# Changes to a minibinder against a Chloroflexota globin

The target is a globin domain-containing protein from Chloroflexota.

Target sequence: MDKVLLKESFERISRQKEAFAATFYQRLQEKCPHLLPFFANVDIKRQQTSLMATLAVLVRGIEQGDDLSPIFRKLGRVHHERHIRAEHYPDFGSTLMETLAQFDPEWTREHREAWAAALDQCVRGMMESYDPGATVYRVQISGVRTRRDSLPVS

Starting binder sequence: NSEVEILLEQLKDFLEDSKDKPLSEDEKKAMRLIGRYFFELIVEFLPEDEGMTEEEAIQKVKELFSALGFPNGYDFAKAAKDSKKKKKKKR

Predicted complex (target, then binder):
């Protein structure tokens, strides 16, 4: 994946982090109301800070060449214990991709591919903590398209 | 209140989720990596924080790690310095 595009995209997004995060959760609530119970007991400022921190860890870890698998396995285990299921991640991921596209004025197909690959790495790491007998992650964020991609899609 | 306080609370919650249980080597690696990244984020937000000094933030992160048996598992002074260099390049 293109680490430079990813880093520069995140830097642009971070300049509007409050608006970005607020829009993401608003869109998630509207598009995926079945996910609302997972956020019901979490204060909005904490939700937004957690989102931006997770994205920052992902982007910085990729930039630094760190093995993020231990972090994502622990995160996946926490989600699994809270009854978040594998089928919830595509809805979360597609909503996030749409919001990134909205908030990055330099968004291109290459930015979408870089972000999708980064998010797929995150989700794959989290899925390793789910049931060992479960199939390898069958849903990929990289295959999810936004309806408002800034570039024409084939 | 402040993003630094929220980040410290989130780090505490993440580490305490593993408290009082046998930690796998994988979990220890995750805790060290998370501690480093959260500390770097905390230092990045400190100039805009409403009264927490860098020394106070360092001490709070050290206390969280000590509670789980990792009192010096990471060089927080180096991490703070590296984070400041990144901020200067962005500005």
């Amino acid at each position: 994946m293109d680490k430079v595009l990813l880093k520069e995209s995140f830097e642009r997004i971070s300049r509007q982090k409050e608006a970005f995060a607020a829009t993401f959760y608003q869109r998630l609530q509207e598009k995926c109301p079945h996910l609302l119970p997972f956020f019901a007991n979490v204060d909005i400022k904490r939700q937004q800070t957690s989102l931006m921190a997770t994205l920052a860890v992902l982007v910085r870890g990729i930039e630094q060449g760190d093995d993020l698998s231990p972090i994502f396995r622990k995160l996946g285990r926490v989600h699994h214990e809270r009854h978040i299921r594998a089928e919830h991640y595509p809805d979360f991921g597609s909503t996030l991709m749409e919001t990134l596209a909205q908030f990055d004025p330099e968004w291109t197909r290459e930015h979408r591919e870089a972000w999708a690959a980064a998010l797929d790495q995150c989700v794959r790491g989290m899925m390793e903590s789910y049931d060992p007998g479960a199939t390898v992650y069958r849903v990929q964020i990289s295959g999810v398209r936004t309806r408002r991609d800034s570039l024409p899609v084939s | 209140n402040s993003e630094v306080e929220i980040l410290l609370e989130q780090l505490k919650d993440f580490l305490e989720d593993s408290k009082d249980k046998p930690l796998s080597e994988d979990e220890k690696k995750a805790m060290r990596l998370i501690g480093r990244y959260f500390f770097e984020l905390i230092v990045e937000f400190l100039p805009e924080d409403e009264g927490m000094t860098e020394e106070e933030a360092i001490q709070k992160v050290k206390e969280l790690f000590s509670a789980l048996g990792f009192p010096n598992g990471y060089d927080f002074a180096k991490a703070a310095k590296d984070s400041k260099k990144k901020k200067k390049k962005k500005r």

All structures and outcomes here are predictions from a structural model, plausible but not verified by measurement.

## Design 1: F45L

F45L, in the binder's second helix, ranks higher than the starting design. Both phenylalanine and leucine only graze target Lys17, although binder Leu33 gains a contact with target Asp66 elsewhere. The local contacts do not explain the improvement. F45L is kept, and this design becomes the parent, the best design so far and the base for further changes.

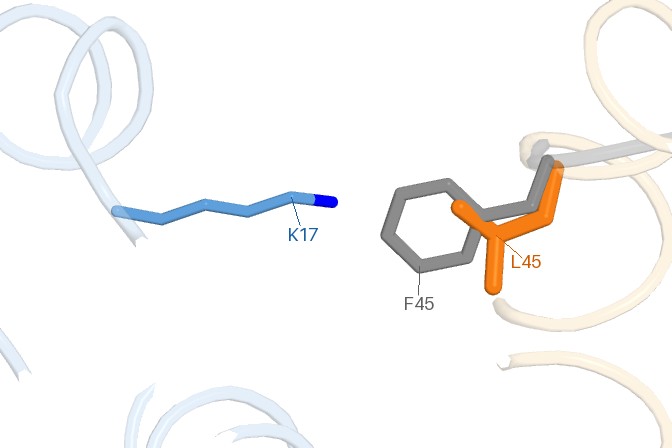
F45L beside target Lys17, with the old side chain in gray, the new one in orange and the target in blue. Dashes in these pictures mark polar contacts in a single prediction; the text follows the consensus of the predictions, so the two can differ.

## Design 2: A30V and Y37F

Together, A30V and Y37F in helix 2 are predicted to weaken binding. Binder position 30 rests against target Pro70 either way. Phe37 keeps the ring's contacts with target Val57, Arg60, Gly61 and Ile71 and adds Leu68, but without a hydroxyl it loses the hydrogen bond to target Asp66. That loss is a plausible cause, though the bulkier valine may contribute. Neither change is kept.

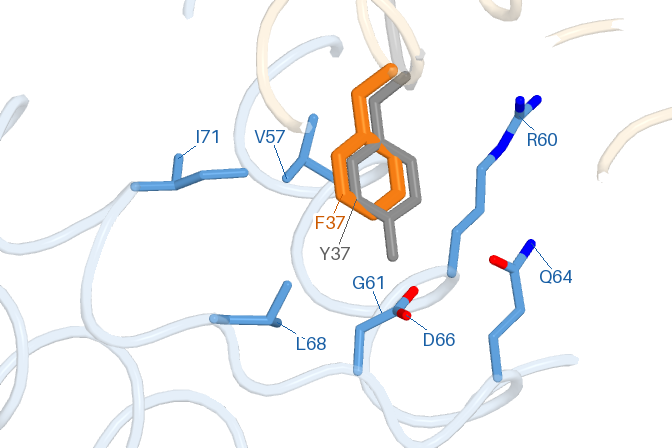
Y37F among target Val57, Arg60, Gly61, Asp66, Leu68 and Ile71.

## Design 3: E44S

E44S is predicted to be neutral. In helix 2 of the parent, Glu44 forms a salt bridge with target Arg60, whereas the short, uncharged serine makes no lasting contact. This ion pair seems to contribute little, as often happens when water competes for both charges. The parent stays.

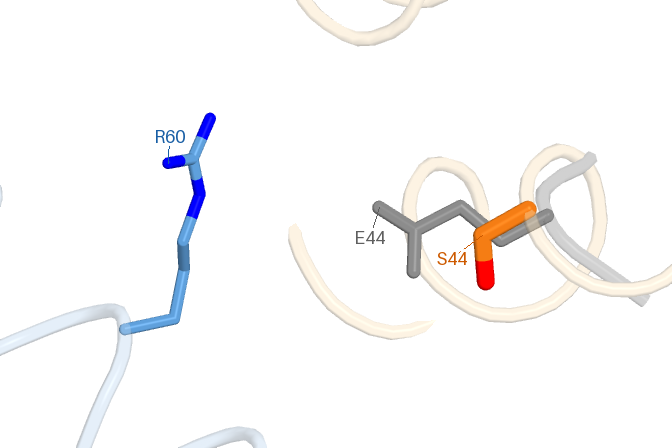
E44S next to target Arg60.

## Design 4: D26W and E40Q

With D26W and E40Q in helix 2, the design ranks about level with the parent. Binder Asp26 touches target Pro70 and pairs with Arg73; tryptophan instead lies against target Arg73, Lys74 and Arg77. Binder position 40 skims target Arg60 before and after, and as glutamine also brushes Gln64. The broad ring may make up for the lost salt bridge. Neither change is carried forward.

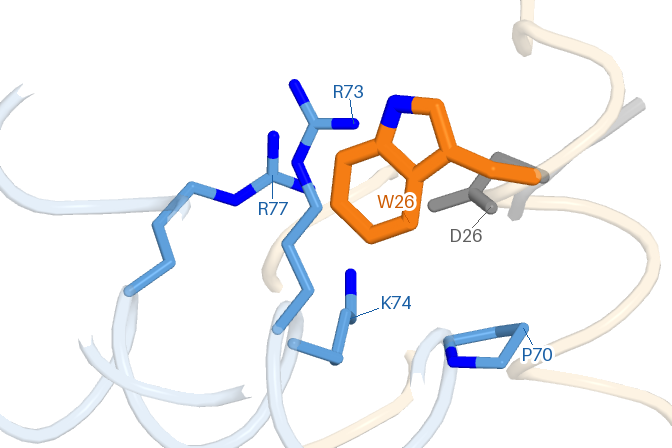
D26W with target Pro70, Arg73, Lys74 and Arg77.

## Design 5: I6S

Computed binding goes down sharply with I6S. In binder helix 1, Ile6 nestles against target Lys45, Arg46 and Thr49, while serine hardly reaches Thr49. The binder shifts: helix 2 gains some contacts, but Leu7, Glu9 and Gln10 lose interactions with target Thr49, Arg46 and Ser50, respectively. Serine is probably too small to keep this part of helix 1 seated. Ile6 is retained.

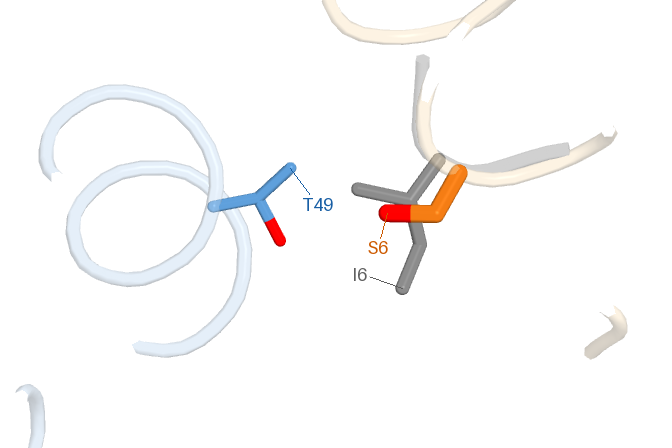
I6S near target Thr49, with the old binder laid onto the new pose.

## Design 6: Q10D and R36K

The pair Q10D and R36K is predicted to be beneficial. In helix 1, Asp10 preserves glutamine's hydrogen bond to target Ser50 and adds a salt bridge to target Arg46. In helix 2, Lys36 preserves arginine's salt bridge to target Asp66 and adds a hydrogen bond to target Gln64. Binder Tyr37 also bonds to that glutamine, and binder Phe14 and Ala30 now meet target Ile71.

Each change adds a polar interaction while keeping an old one, so either could be responsible. Both enter the parent.

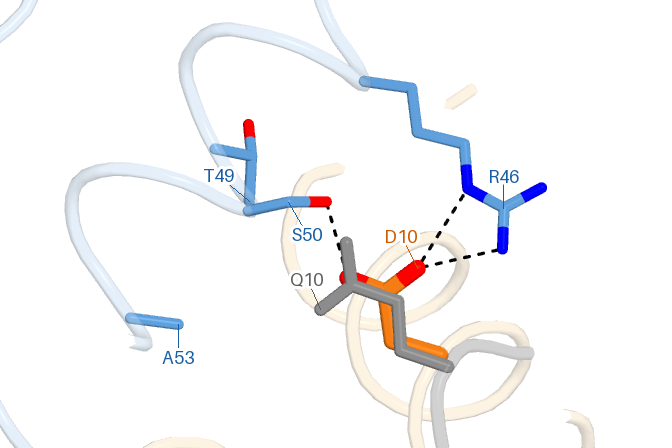
Q10D with target Arg46, Thr49, Ser50 and Ala53.

## Design 7: S18L and V61A

S18L with V61A is predicted to strengthen binding. In helix 1, Ser18 hydrogen-bonds to target Lys74, and leucine replaces that bond with nonpolar contact, which the long hydrocarbon stem of lysine can accommodate. Binder position 61, in helix 3, has no persistent target contact as either residue, and binder Ala30 loses touch with target Ile71.

Leucine offers the more visible explanation, but an effect of alanine within the binder's fold cannot be excluded. Both changes are carried forward.

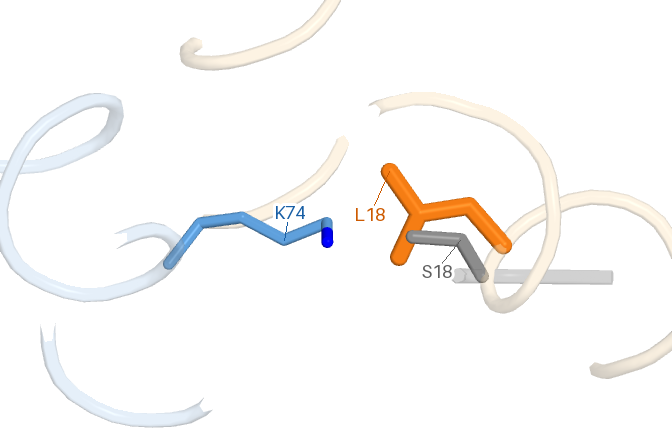
S18L beside target Lys74.

## Design 8: L7Y and L41N

The design carrying L7Y and L41N ranks far lower than the parent. In helix 2, Leu41 covers target Ala53 and Ala56; asparagine leaves them and hydrogen-bonds to target Arg60. In helix 1, Leu7 lightly touches target Thr49 and Ala53, while tyrosine finds no stable partner. Binder Ile6 also loses contact with target Lys45 and Arg46.

Uncovering a nonpolar patch and disturbing helix 1 with a large ring could both be costly, and their effects cannot be separated here. Both changes are dropped.

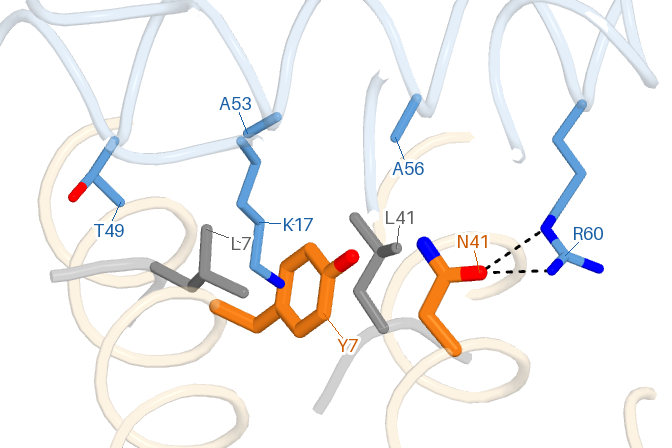
L41N and L7Y with target Lys17, Thr49, Ala53, Ala56 and Arg60.

## Design 9: D26E and F38Y

D26E and F38Y, both in helix 2, leave computed binding about where it was. Glu26 reproduces aspartate's contact with target Pro70 and its salt bridge to Arg73. Tyr38 keeps phenylalanine's contact with target Val57 and extends to Ala53. Binder Phe14 and Ile34, however, both lose target Ile71, so gains and losses may cancel. The parent is unchanged.

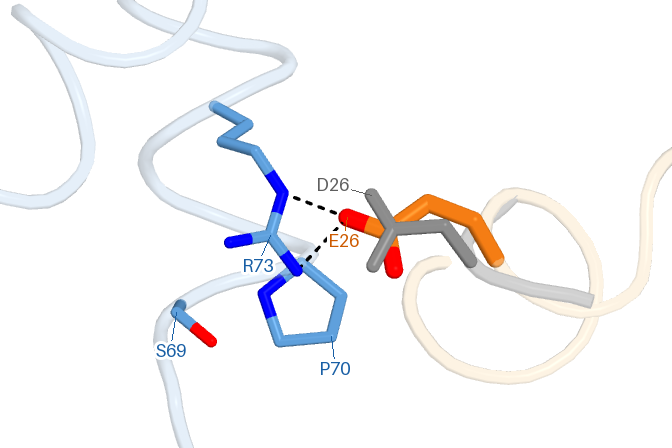
D26E near target Ser69, Pro70 and Arg73.

## Design 10: L33N and K87E

L33N combined with K87E is predicted to be deleterious. In helix 2, Leu33 touches target Asp66 and Ile71, but the polar asparagine keeps only Asp66. In helix 4, Lys87 forms a salt bridge with target Glu63 despite lying near target Lys7; glutamate there holds no contact. Binder Asp26 also parts from target Pro70 and Arg73. Lost nonpolar contact, the charge reversal or both may be to blame, and neither change is kept.

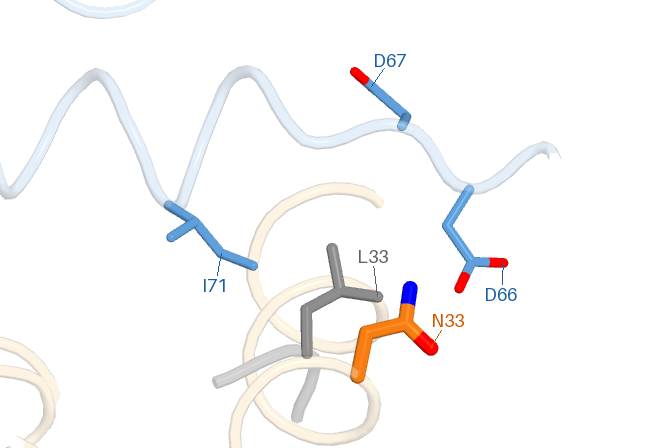
L33N with target Asp66, Asp67 and Ile71.

## Design 11: I6Y and D17A

In helix 1, I6Y and D17A are predicted to be harmless but bring no gain. Tyr6 maintains isoleucine's contacts with target Lys45, Arg46 and Thr49 and adds a hydrogen bond to Asp43. Ala17 gives up aspartate's salt bridge to target Lys74 for a backbone hydrogen bond, while binder Phe14 loses its own backbone bond to that lysine. Position 6 appears to have room for a ring. The parent stays.

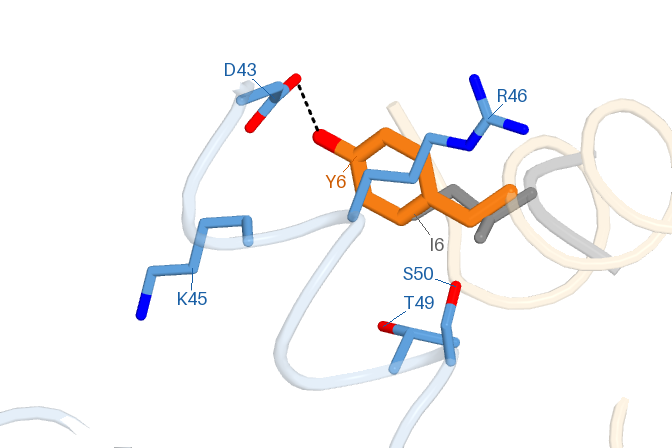
I6Y among target Asp43, Lys45, Arg46, Thr49 and Ser50.

## Design 12: D17A and F38Y

Pairing D17A with F38Y leaves the rank essentially unchanged. Binder Ala17 again lacks the salt bridge to target Lys74, this time making backbone hydrogen bonds with Lys74 and Arg77. Binder Tyr38 again touches target Ala53 as well as Val57. A new salt bridge from binder Glu27 to target Lys74 may compensate for the missing one. Neither change is adopted.

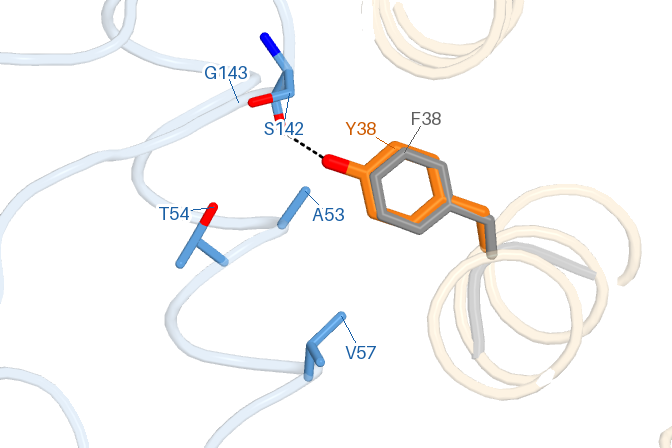
F38Y with target Ala53, Thr54, Val57, Ser142 and Gly143.

## Design 13: I6N

I6N alone is predicted to be neutral. Asparagine loses isoleucine's contact with target Lys45 but stays against Arg46 and Thr49, and hydrogen-bonds to the threonine. Binder Glu9 trades its salt bridge with target Arg46 for a backbone hydrogen bond. Set beside serine and tyrosine, this suggests that position 6 depends more on sufficient size than on being hydrophobic. The parent keeps Ile6.

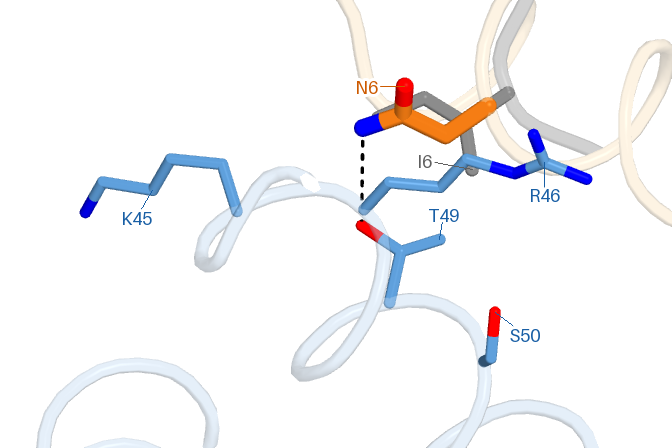
I6N beside target Lys45, Arg46, Thr49 and Ser50.

## Design 14: E27D and F38Y

Computed binding holds steady with E27D and F38Y in helix 2. The parent's Glu27 has no regular partner, whereas Asp27 forms a salt bridge with target Arg77. Tyr38 once more adds target Ala53 to Val57. Meanwhile, binder Glu9 loses its salt bridge to target Arg46, and binder Phe14 loses target Ile71. With three different companion changes, F38Y has shown no net benefit. Neither change is kept.

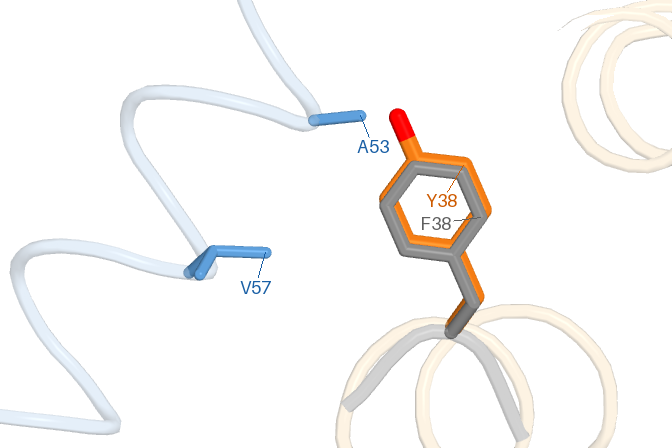
F38Y next to target Ala53 and Val57.

## Design 15: I6Y and L45E

I6Y with L45E ranks alongside the parent. Binder Tyr6 again keeps isoleucine's contacts and bonds to target Asp43. Where binder Leu45 only skims target Lys17, glutamate forms a salt bridge, but binder Glu3 loses its bridge to the same lysine and sits near the like-charged target Glu18. The lysine seems simply to swap partners. The parent stands.

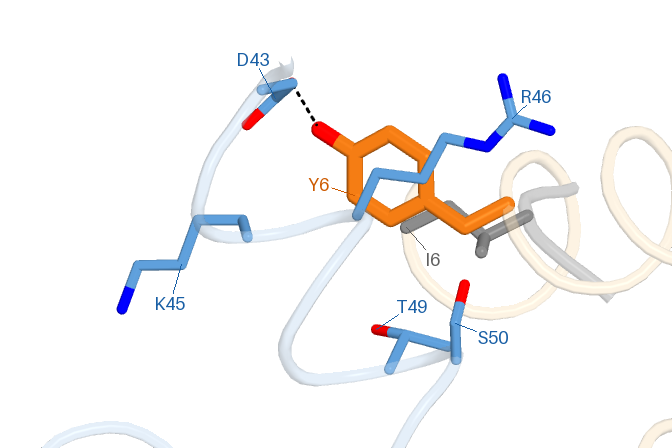
I6Y with target Asp43, Lys45, Arg46, Thr49 and Ser50.

## Design 16: E40K

The charge reversal E40K in helix 2 is predicted to be neither helpful nor harmful. In this parent, Glu40 forms a salt bridge with target Arg60, while lysine makes no sustained contact. Binder Lys36 and Tyr37 also lose their hydrogen bonds to target Gln64, and binder Leu33 gains target Pro70. The lost links appear dispensable, perhaps in part because binder Glu44 still pairs with the arginine. The change is not kept.

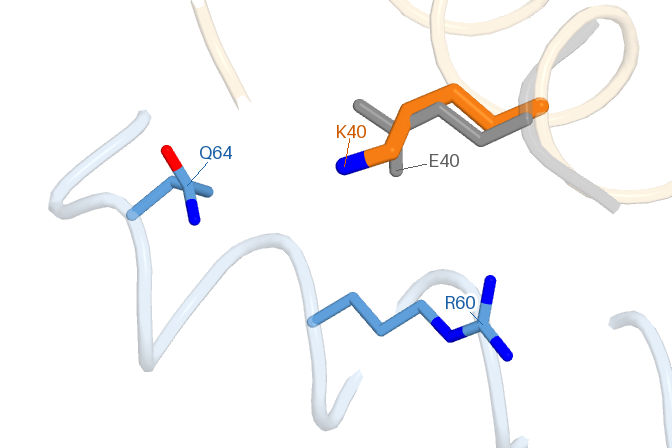
E40K near target Arg60 and Gln64.

## The final design: Q10D, S18L, R36K, F45L and V61A

Design 7 is the best overall. It ranks far higher than the starting design, and its interface is predicted with confidence.

Final binder sequence: NSEVEILLEDLKDFLEDLKDKPLSEDEKKAMRLIGKYFFELIVELLPEDEGMTEEEAIQKAKELFSALGFPNGYDFAKAAKDSKKKKKKKR

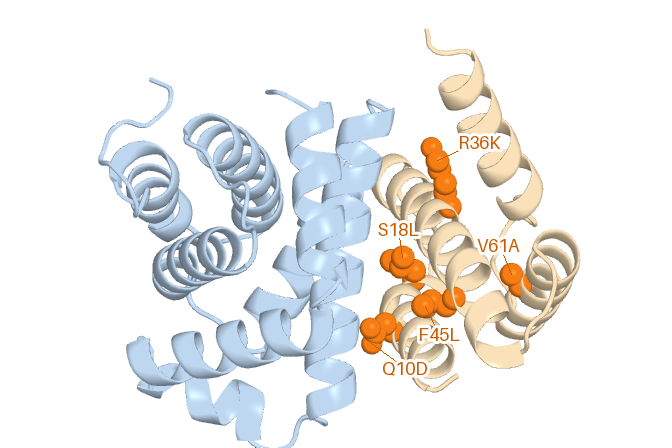
The final complex, with the target in pale blue, the binder in pale orange and the side chains that differ from the start as orange spheres.

## What this target wants from a binder

The predictions favor two helices that combine nonpolar contact with complementary charge. In helix 1, position 6 needs enough reach to meet target Arg46 and Thr49: isoleucine, asparagine and tyrosine all serve, whereas serine ranks far lower. Binder Glu9, Asp10 and Asp13 supply acids around target Arg46, while binder Phe14 and Leu18 lie against target Lys74. The support for Asp10 is shared with Lys36, and that for Leu18 with Ala61.

In helix 2, the favored side chains are nonpolar at position 33, against target Ile71, and at position 41, over target Ala53 and Ala56. Binder Tyr37 provides a ring for the surface around target Val57 and a hydroxyl for target Asp66, which also pairs with binder Lys36. Leucine is preferred to phenylalanine at 45, for no evident reason. In helix 4, Lys87 complements target Glu63.

The predictions argue against L41N with L7Y, L33N with K87E, and Y37F with A30V, without singling out either member of any pair. Salt bridges from binder positions 17, 26, 27, 40, 44 and 45 come or go in designs of similar rank, so preserving the close fit of both helices appears to matter more than adding ion pairs.